# Antibody substitutions against a Ner DNA-binding domain

The target is the Ner winged helix-turn-helix DNA-binding domain-containing protein from Gammaproteobacteria.

Target sequence: MNHDQIKKALHDKGLTFTALAKASGKKYQTLTACSMRKVTSKPCALIIAAGLGMDVNEVFPDVEQYKSKSRKELTTGSLDKAKAALKKANLEVAVA

Starting Fv, numbered sequentially along each chain: VH: QVQLKESGPDLVQPSQTLSLTCTVSGFSLTSYAVHWVRQPPGKGLEWVGTLSYKGNTHYNSALKSRLSISRDTSKNQVFLKLSSLETEDTAMYYCTRSMLGDEGPSAMEYWGQGTSVTVSS VL: DIQMTQTTSSLSASLGDRVTFSCRASQDIKKNLNWYQQKPDGTVKLLIFYSDTLLSGVPSRFSGSGSGTDYSLTIANLEQEDFATYFCQQDYSSVITFGSGTKLEIK

Predicted complex (target, then binder):
Amino acid sequence: MNHDQIKKALHDKGLTFTALAKASGKKYQTLTACSMRKVTSKPCALIIAAGLGMDVNEVFPDVEQYKSKSRKELTTGSLDKAKAALKKANLEVAVA
Amino acid sequence: QVQLKESGPDLVQPSQTLSLTCTVSGFSLTSYAVHWVRQPPGKGLEWVGTLSYKGNTHYNSALKSRLSISRDTSKNQVFLKLSSLETEDTAMYYCTRSMLGDEGPSAMEYWGQGTSVTVSS
Amino acid sequence: DIQMTQTTSSLSASLGDRVTFSCRASQDIKKNLNWYQQKPDGTVKLLIFYSDTLLSGVPSRFSGSGSGTDYSLTIANLEQEDFATYFCQQDYSSVITFGSGTKLEIK
């Protein structure tokens, strides 16, 4: 998905990058930079994908660095924080 | 294809005013910030000033009494004027674009090739 | 104005080494710290955004860290192309300042 598609899909779920920033503790600009492919940040990509209820590889198929074969890169702490924050916002979350 | 290109005189005399032009393409000046950065020979990078996406100016505190940055959005040009030149103003001058849109002074992703300015009597 | 201090003007290292560059701000800049690489030909590249976030296309051997006043750039497994000058820069203030740079030289 490109940045405009991500932004629209978040909006269709009643979300914004500001809401994701608040829920996750990430800086707004880091989330938008990740969505725009200006930066590579797997934590930010996972948060965006969680907000969309999609697998990170479905949202960011163009970024090889997100194609992990190991679950060790998904730390329990960061992913659990993202899921908990988004459940508070009454959202379902899917994680690959 | 984001591009920035600096142009202007390569040799100027002390007390004169330096006038540089940054010509941009591949983006709108109303969407991104443009910065001026200089580097004296053998020295580090020094921020000169920033023109925000809204057209607001931000200046290096040491230069601001001699400095003017402006733009012509229809011509895709940003201008630098530095008055009362001294030999210490000898440097390579770069114009740069912000990484993100809708910014003021910020991270600089795209850099021009630079233009060399020598201030000598 | 916020002063950015890179106390080491040059480092010497060999291919395959791990090196760390230090940068200190005169006040808390809340991770608003960027890292740049300048090659000997004068070309400048933004490497790190917001203390620790790599730009797309920057090799994973580069990493950034720090918060408050103390920040670091680390290059693991040095390659020939990494011999360059590295600058930190804060954008916490509307008055941007750079560190003086640290030159990485081949040993």

Nothing here is measured in a lab: every structure and every effect comes from computational prediction.

## CDR-L2 and the CDR1 loops

VL Y50E, in CDR-L2, is expected to reduce affinity relative to the starting design, the first template. Tyr50 packs against the target's Lys27, so glutamate might seem a natural partner. Yet the variant has no reliable pose, leaving the cause unclear, and it is set aside.

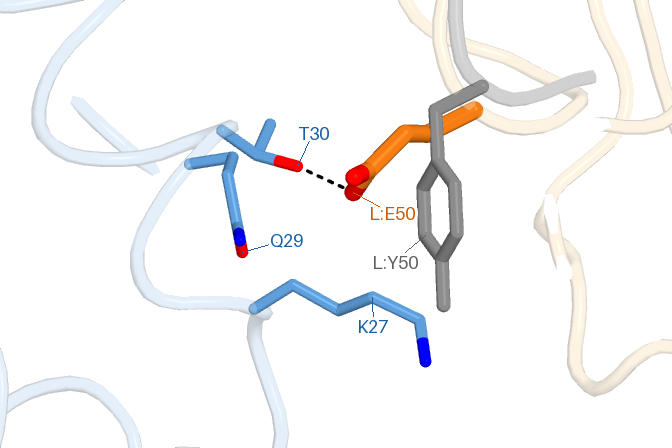
VL Y50E near target Lys27, Gln29 and Thr30, with the old side chain gray, the new one orange and target residues blue. The close-ups each come from a single predicted structure, whose polar contacts are dashed; the text follows the consensus of the predictions, so the two can differ.

With VH Y32S, in CDR-H1, predicted affinity is lower. Tyr32 only grazes the target's Met36, and the serine variant cannot be placed with confidence. The ring may support the neighboring antibody loops, a role its slight target contact would not reveal.

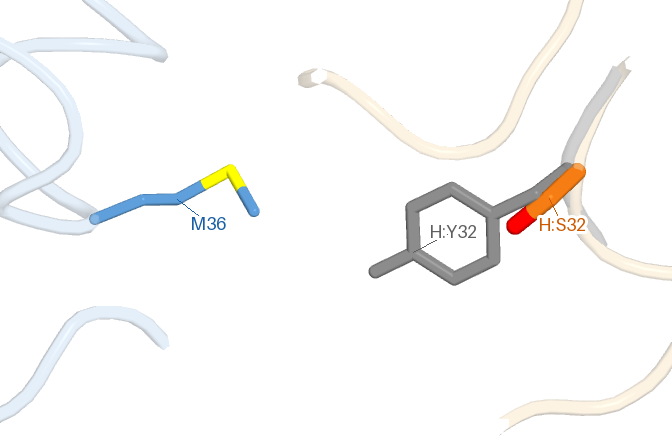
VH Y32S, overlaid on the template's pose, near target Met36.

VL Y50K is expected to enhance affinity greatly. Lysine packs against target Lys27 as tyrosine did, while the hydrogen bond from VL Asn32 to Lys27 gives way to a backbone hydrogen bond involving VL Lys30. Simple charge pairing would have favored glutamate, so the benefit may come from lysine's long, flexible chain letting the loops settle differently. This variant becomes the template.

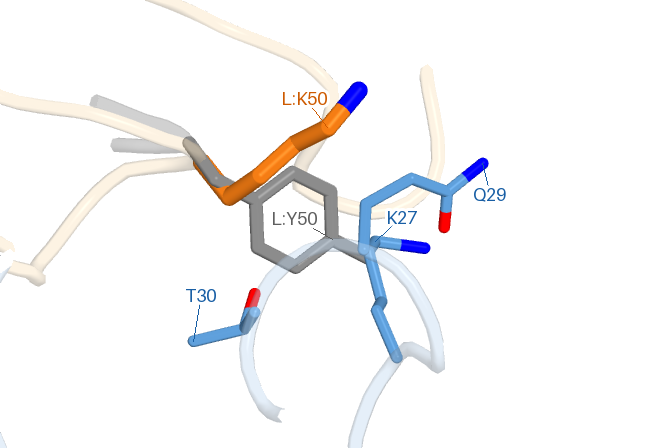
VL Y50K beside target Lys27, Gln29 and Thr30.

VL K31Q, in CDR-L1, leaves predicted affinity about the same. Both side chains make only glancing contact with target Lys27. Removing this positive charge apparently achieves little by itself, and the template keeps Lys31.

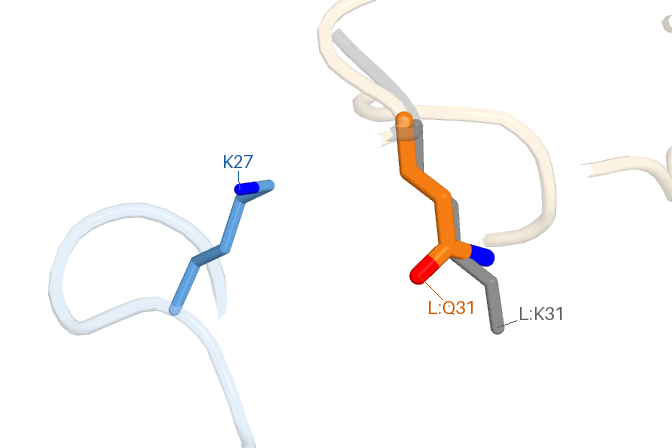
VL K31Q near target Lys27.

## Around the target's Arg37–Ser41 loop

VL S56D, in CDR-L2, is predicted to be severely damaging. Ser56 hydrogen-bonds to the backbone of target Arg37 and shares a backbone-to-backbone hydrogen bond with target Lys38. The aspartate variant yields no trustworthy pose. Despite the basic residues nearby, a carboxylate may fit poorly so close to the target's main chain, whose carbonyl oxygens favor hydrogen-bond donors.

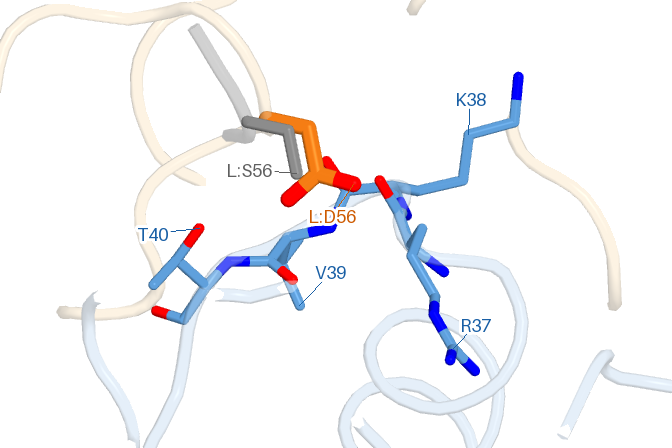
VL S56D, overlaid on the template's pose, with target Arg37, Lys38, Val39 and Thr40.

For VL T53A, also in CDR-L2, predicted affinity is higher. Threonine packs against target Thr30 and Val39, whereas alanine touches only Val39. VL Asn32 now packs on target Lys27, and VL Ser56 on target Lys38. In exchange, Ser56 loses its bond to target Arg37, and Lys38 loses a hydrogen bond from VH Tyr110 and packing from VH Glu109. The smaller side chain may let the surfaces seat more comfortably. The template now carries VL Y50K+T53A.

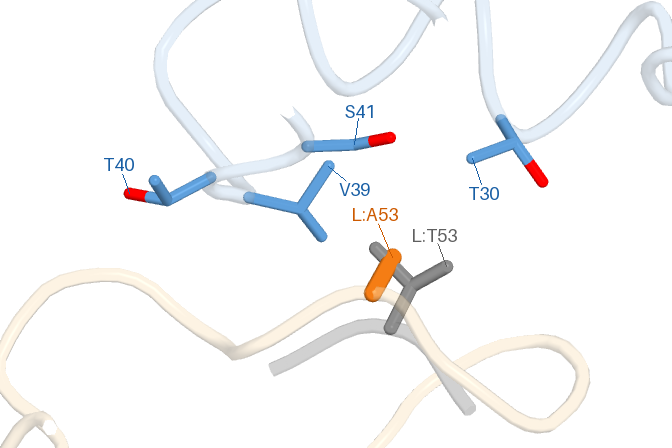
VL T53A among target Thr30, Val39, Thr40 and Ser41.

VH G104K, in CDR-H3, is predicted to be tolerated, with no real gain. Neither glycine nor lysine makes lasting contact with the target, which probably explains the indifference. A backbone hydrogen bond appears between VH Met99 and target Lys38, but the substitution is not kept.

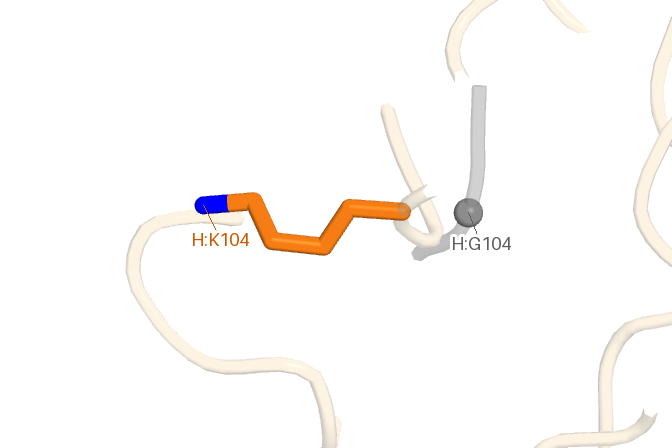
VH G104K, with no target residue close enough to draw.

## The VL framework and neighboring loops

VL F49I, in the framework just before CDR-L2, is expected to reduce affinity sharply. Phe49 spans the target's helical residues Gln29, Thr30 and Ala33 as well as its loop residue Val39. Isoleucine reaches only Val39, and VL Asn32 stops packing on target Lys27. Its shape, branched close to the backbone, may suit this site poorly.

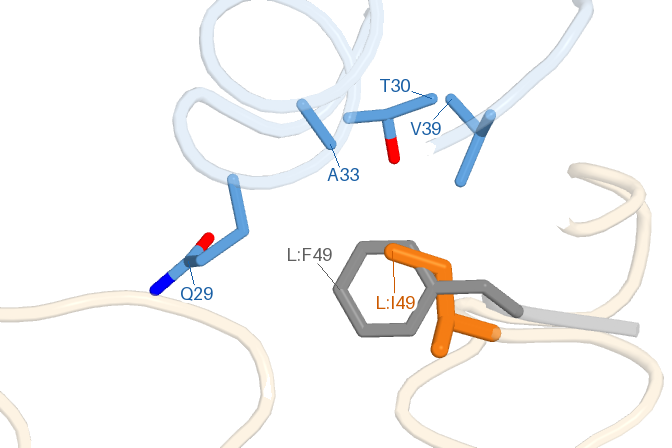
VL F49I with target Gln29, Thr30, Ala33 and Val39.

Predicted affinity is lower with VL L54H, in CDR-L2. Both residues make the same backbone-to-backbone hydrogen bond with target Thr40, so the contacts do not explain the drop. Leucine may be better at holding the loop in shape.

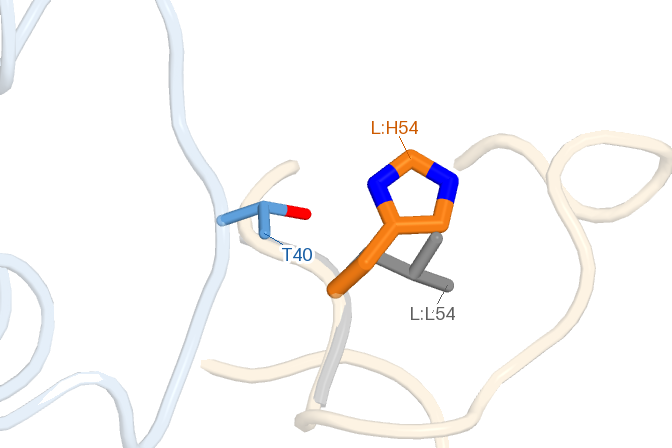
VL L54H beside target Thr40.

VL F49L is predicted to be tolerated, about level with the template. Like isoleucine, leucine keeps only the contact with target Val39, and VL Asn32 again loses target Lys27. Those losses alone therefore cannot explain the isoleucine result. Leucine branches farther from the backbone, and here VH Leu100 gains packing on target Thr32; either may compensate. Phe49 stays.

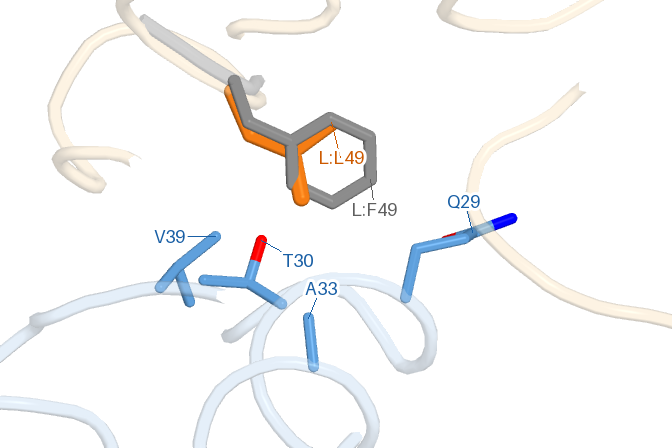
VL F49L with target Gln29, Thr30, Ala33 and Val39.

VL K31E is expected to enhance affinity. Glutamate, like the lysine it replaces, scarcely touches target Lys27. The new contacts lie elsewhere: VL Asp52 forms a salt bridge with target Lys26, and VH Met99 makes a backbone hydrogen bond with target Lys38. Since neutral glutamine made no difference, the benefit plausibly comes from adding negative charge near the target's two adjacent lysines. The template becomes VL Y50K+T53A+K31E.

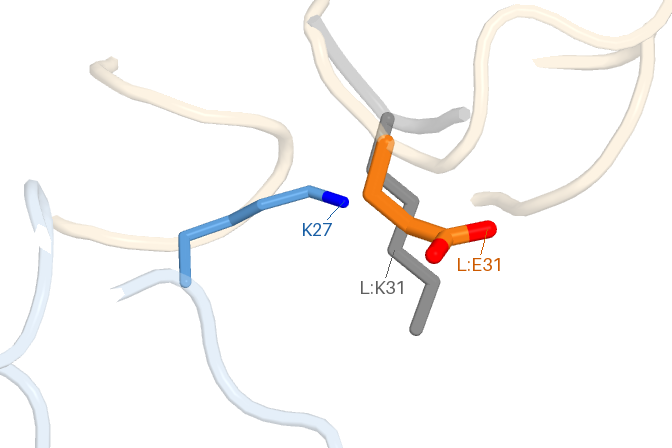
VL K31E near target Lys27.

With VL A53H, predicted affinity is much lower. Histidine keeps target Val39 and regains target Thr30, and the contacts of VH Glu109 and Tyr110 with target Lys38 return. However, VL Phe49 loses target Thr30, VL Lys50 loses target Gln29, and VH Met99 loses its backbone bond to Lys38. Alanine does best here, then threonine, with histidine apparently crowding its neighbors, which suggests a tight space. Ala53 is retained.

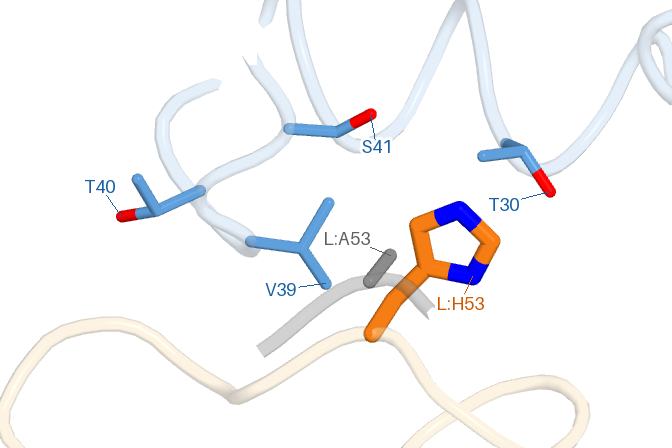
VL A53H among target Thr30, Val39, Thr40 and Ser41.

## CDR-L1 and CDR-H3 at the target's lysines

VL K30N, in CDR-L1, has no clear effect on predicted affinity. The backbone hydrogen bond with target Lys27 survives, suggesting that this contact depends little on the side chain. The template is unchanged.

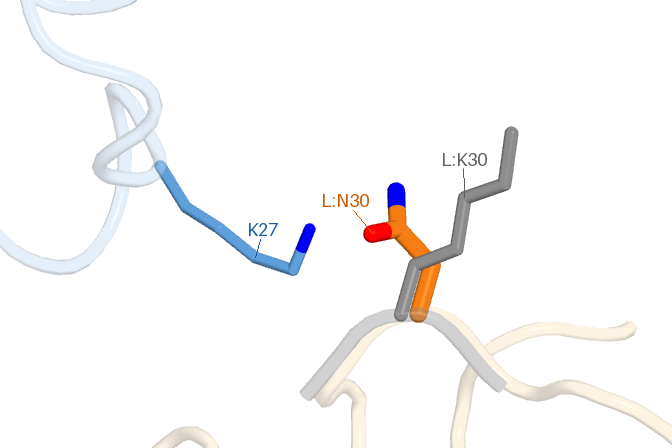
VL K30N beside target Lys27.

VH L100D, in CDR-H3, is predicted to be damaging. Leucine packs against Gln29 and Ala33 on the target's helix. Aspartate instead touches target Met36 and forms a salt bridge with target Lys38, while VH Met99 loses both its packing and its backbone bond with that lysine. The new ion pair apparently fails to repay the contacts it displaces.

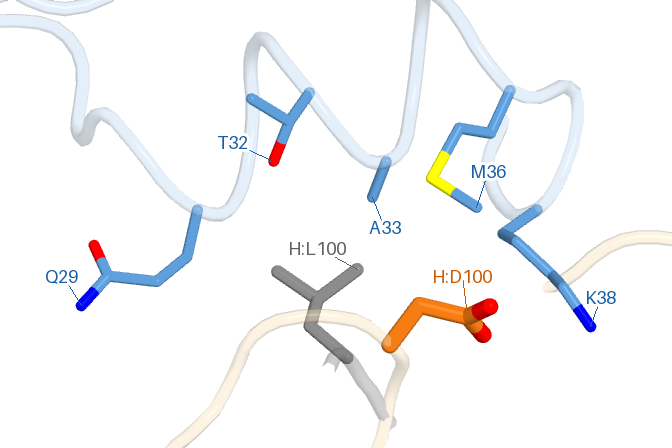
VH L100D with target Gln29, Thr32, Ala33, Met36 and Lys38.

VH M99F, next door in CDR-H3, is predicted to be tolerated without being advantageous. Phenylalanine keeps the packing on target Lys38 and adds target Val39, but lacks the backbone hydrogen bond. VH Leu100 and VL Phe49 both lose target Ala33, and VL Lys50 loses target Gln29. Gains and losses seem to cancel, so Met99 remains.

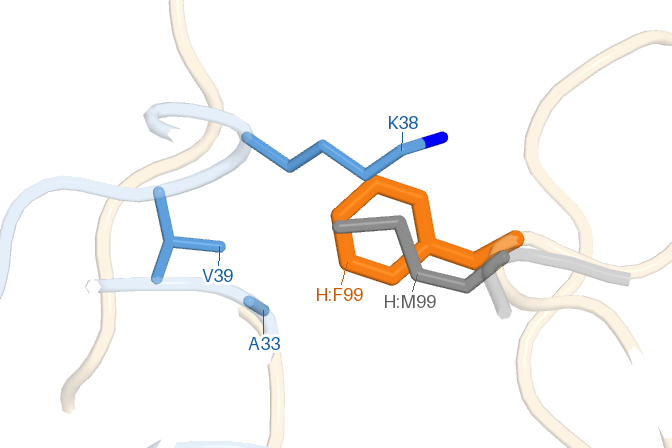
VH M99F with target Ala33, Lys38 and Val39.

VL N32K, in CDR-L1, is expected to reduce affinity greatly. Lysine packs on target Lys27 as asparagine did, VL Glu31 gains a salt bridge to Lys27, and VH Met99 reaches target Val39. But VL Lys50 loses Lys27, VL Phe49 loses target Ala33, and Met99 loses its backbone bond to target Lys38. Another long, positive side chain may compete with Lys50 for the same space, and it is not adopted.

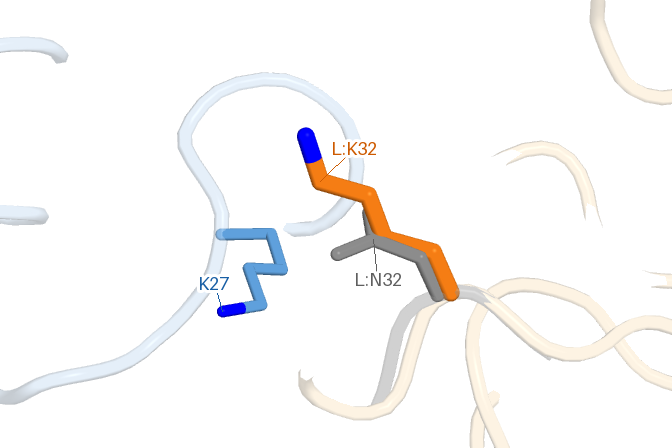
VL N32K beside target Lys27.

## What this target wants from a binder

The best design overall is VL K31E+Y50K+T53A with VH unchanged. Its predicted affinity is much higher than that of the starting design, and its interface is modelled with confidence.

Final sequence: VH: QVQLKESGPDLVQPSQTLSLTCTVSGFSLTSYAVHWVRQPPGKGLEWVGTLSYKGNTHYNSALKSRLSISRDTSKNQVFLKLSSLETEDTAMYYCTRSMLGDEGPSAMEYWGQGTSVTVSS VL: DIQMTQTTSSLSASLGDRVTFSCRASQDIKENLNWYQQKPDGTVKLLIFKSDALLSGVPSRFSGSGSGTDYSLTIANLEQEDFATYFCQQDYSSVITFGSGTKLEIK

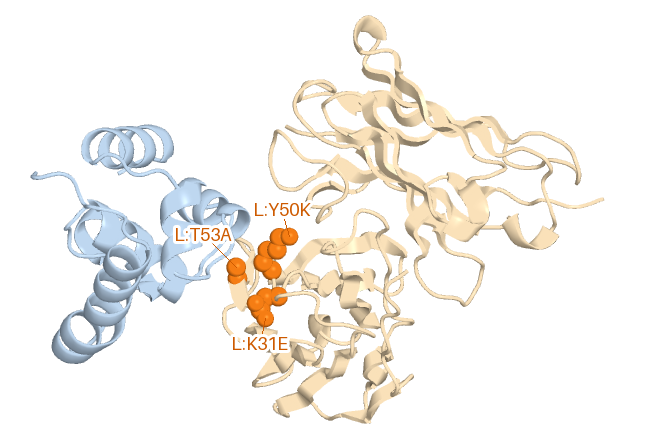
The final complex, with the target pale blue, the binder pale orange and the side chains that differ from the start as orange spheres.

The predictions favor an interface centered on VL residues 49–56. Phe49 covers the target's helix and Val39, with leucine an acceptable substitute. Position 50 prefers lysine against target Lys27 and Gln29, and position 53 prefers a small side chain against target Val39, which VL Leu55 also touches. Leu54 and Ser56 pair with the backbone of target Thr40 and Lys38 and are best left alone.

Around that core, the predictions favor an acidic VL Glu31 at the rim, VL Asp52 paired with target Lys26, and a compact VL Asn32 on target Lys27. In VH, hydrophobic residues suit positions 99 and 100, facing target Lys38 and the helix respectively, while Glu109 supplies a salt bridge to Lys38. VL position 30 and VH position 104 appear more forgiving.

The predictions disfavor isoleucine at VL 49, histidine at VL 53 or 54, lysine at VL 32 and serine at VH 32. Although the target surface is rich in lysine, the acids tried at VL 50, VL 56 and VH 100 all lower predicted affinity. Added negative charge appears useful at the edge of this interface, where it displaces no close packing or hydrogen bonds.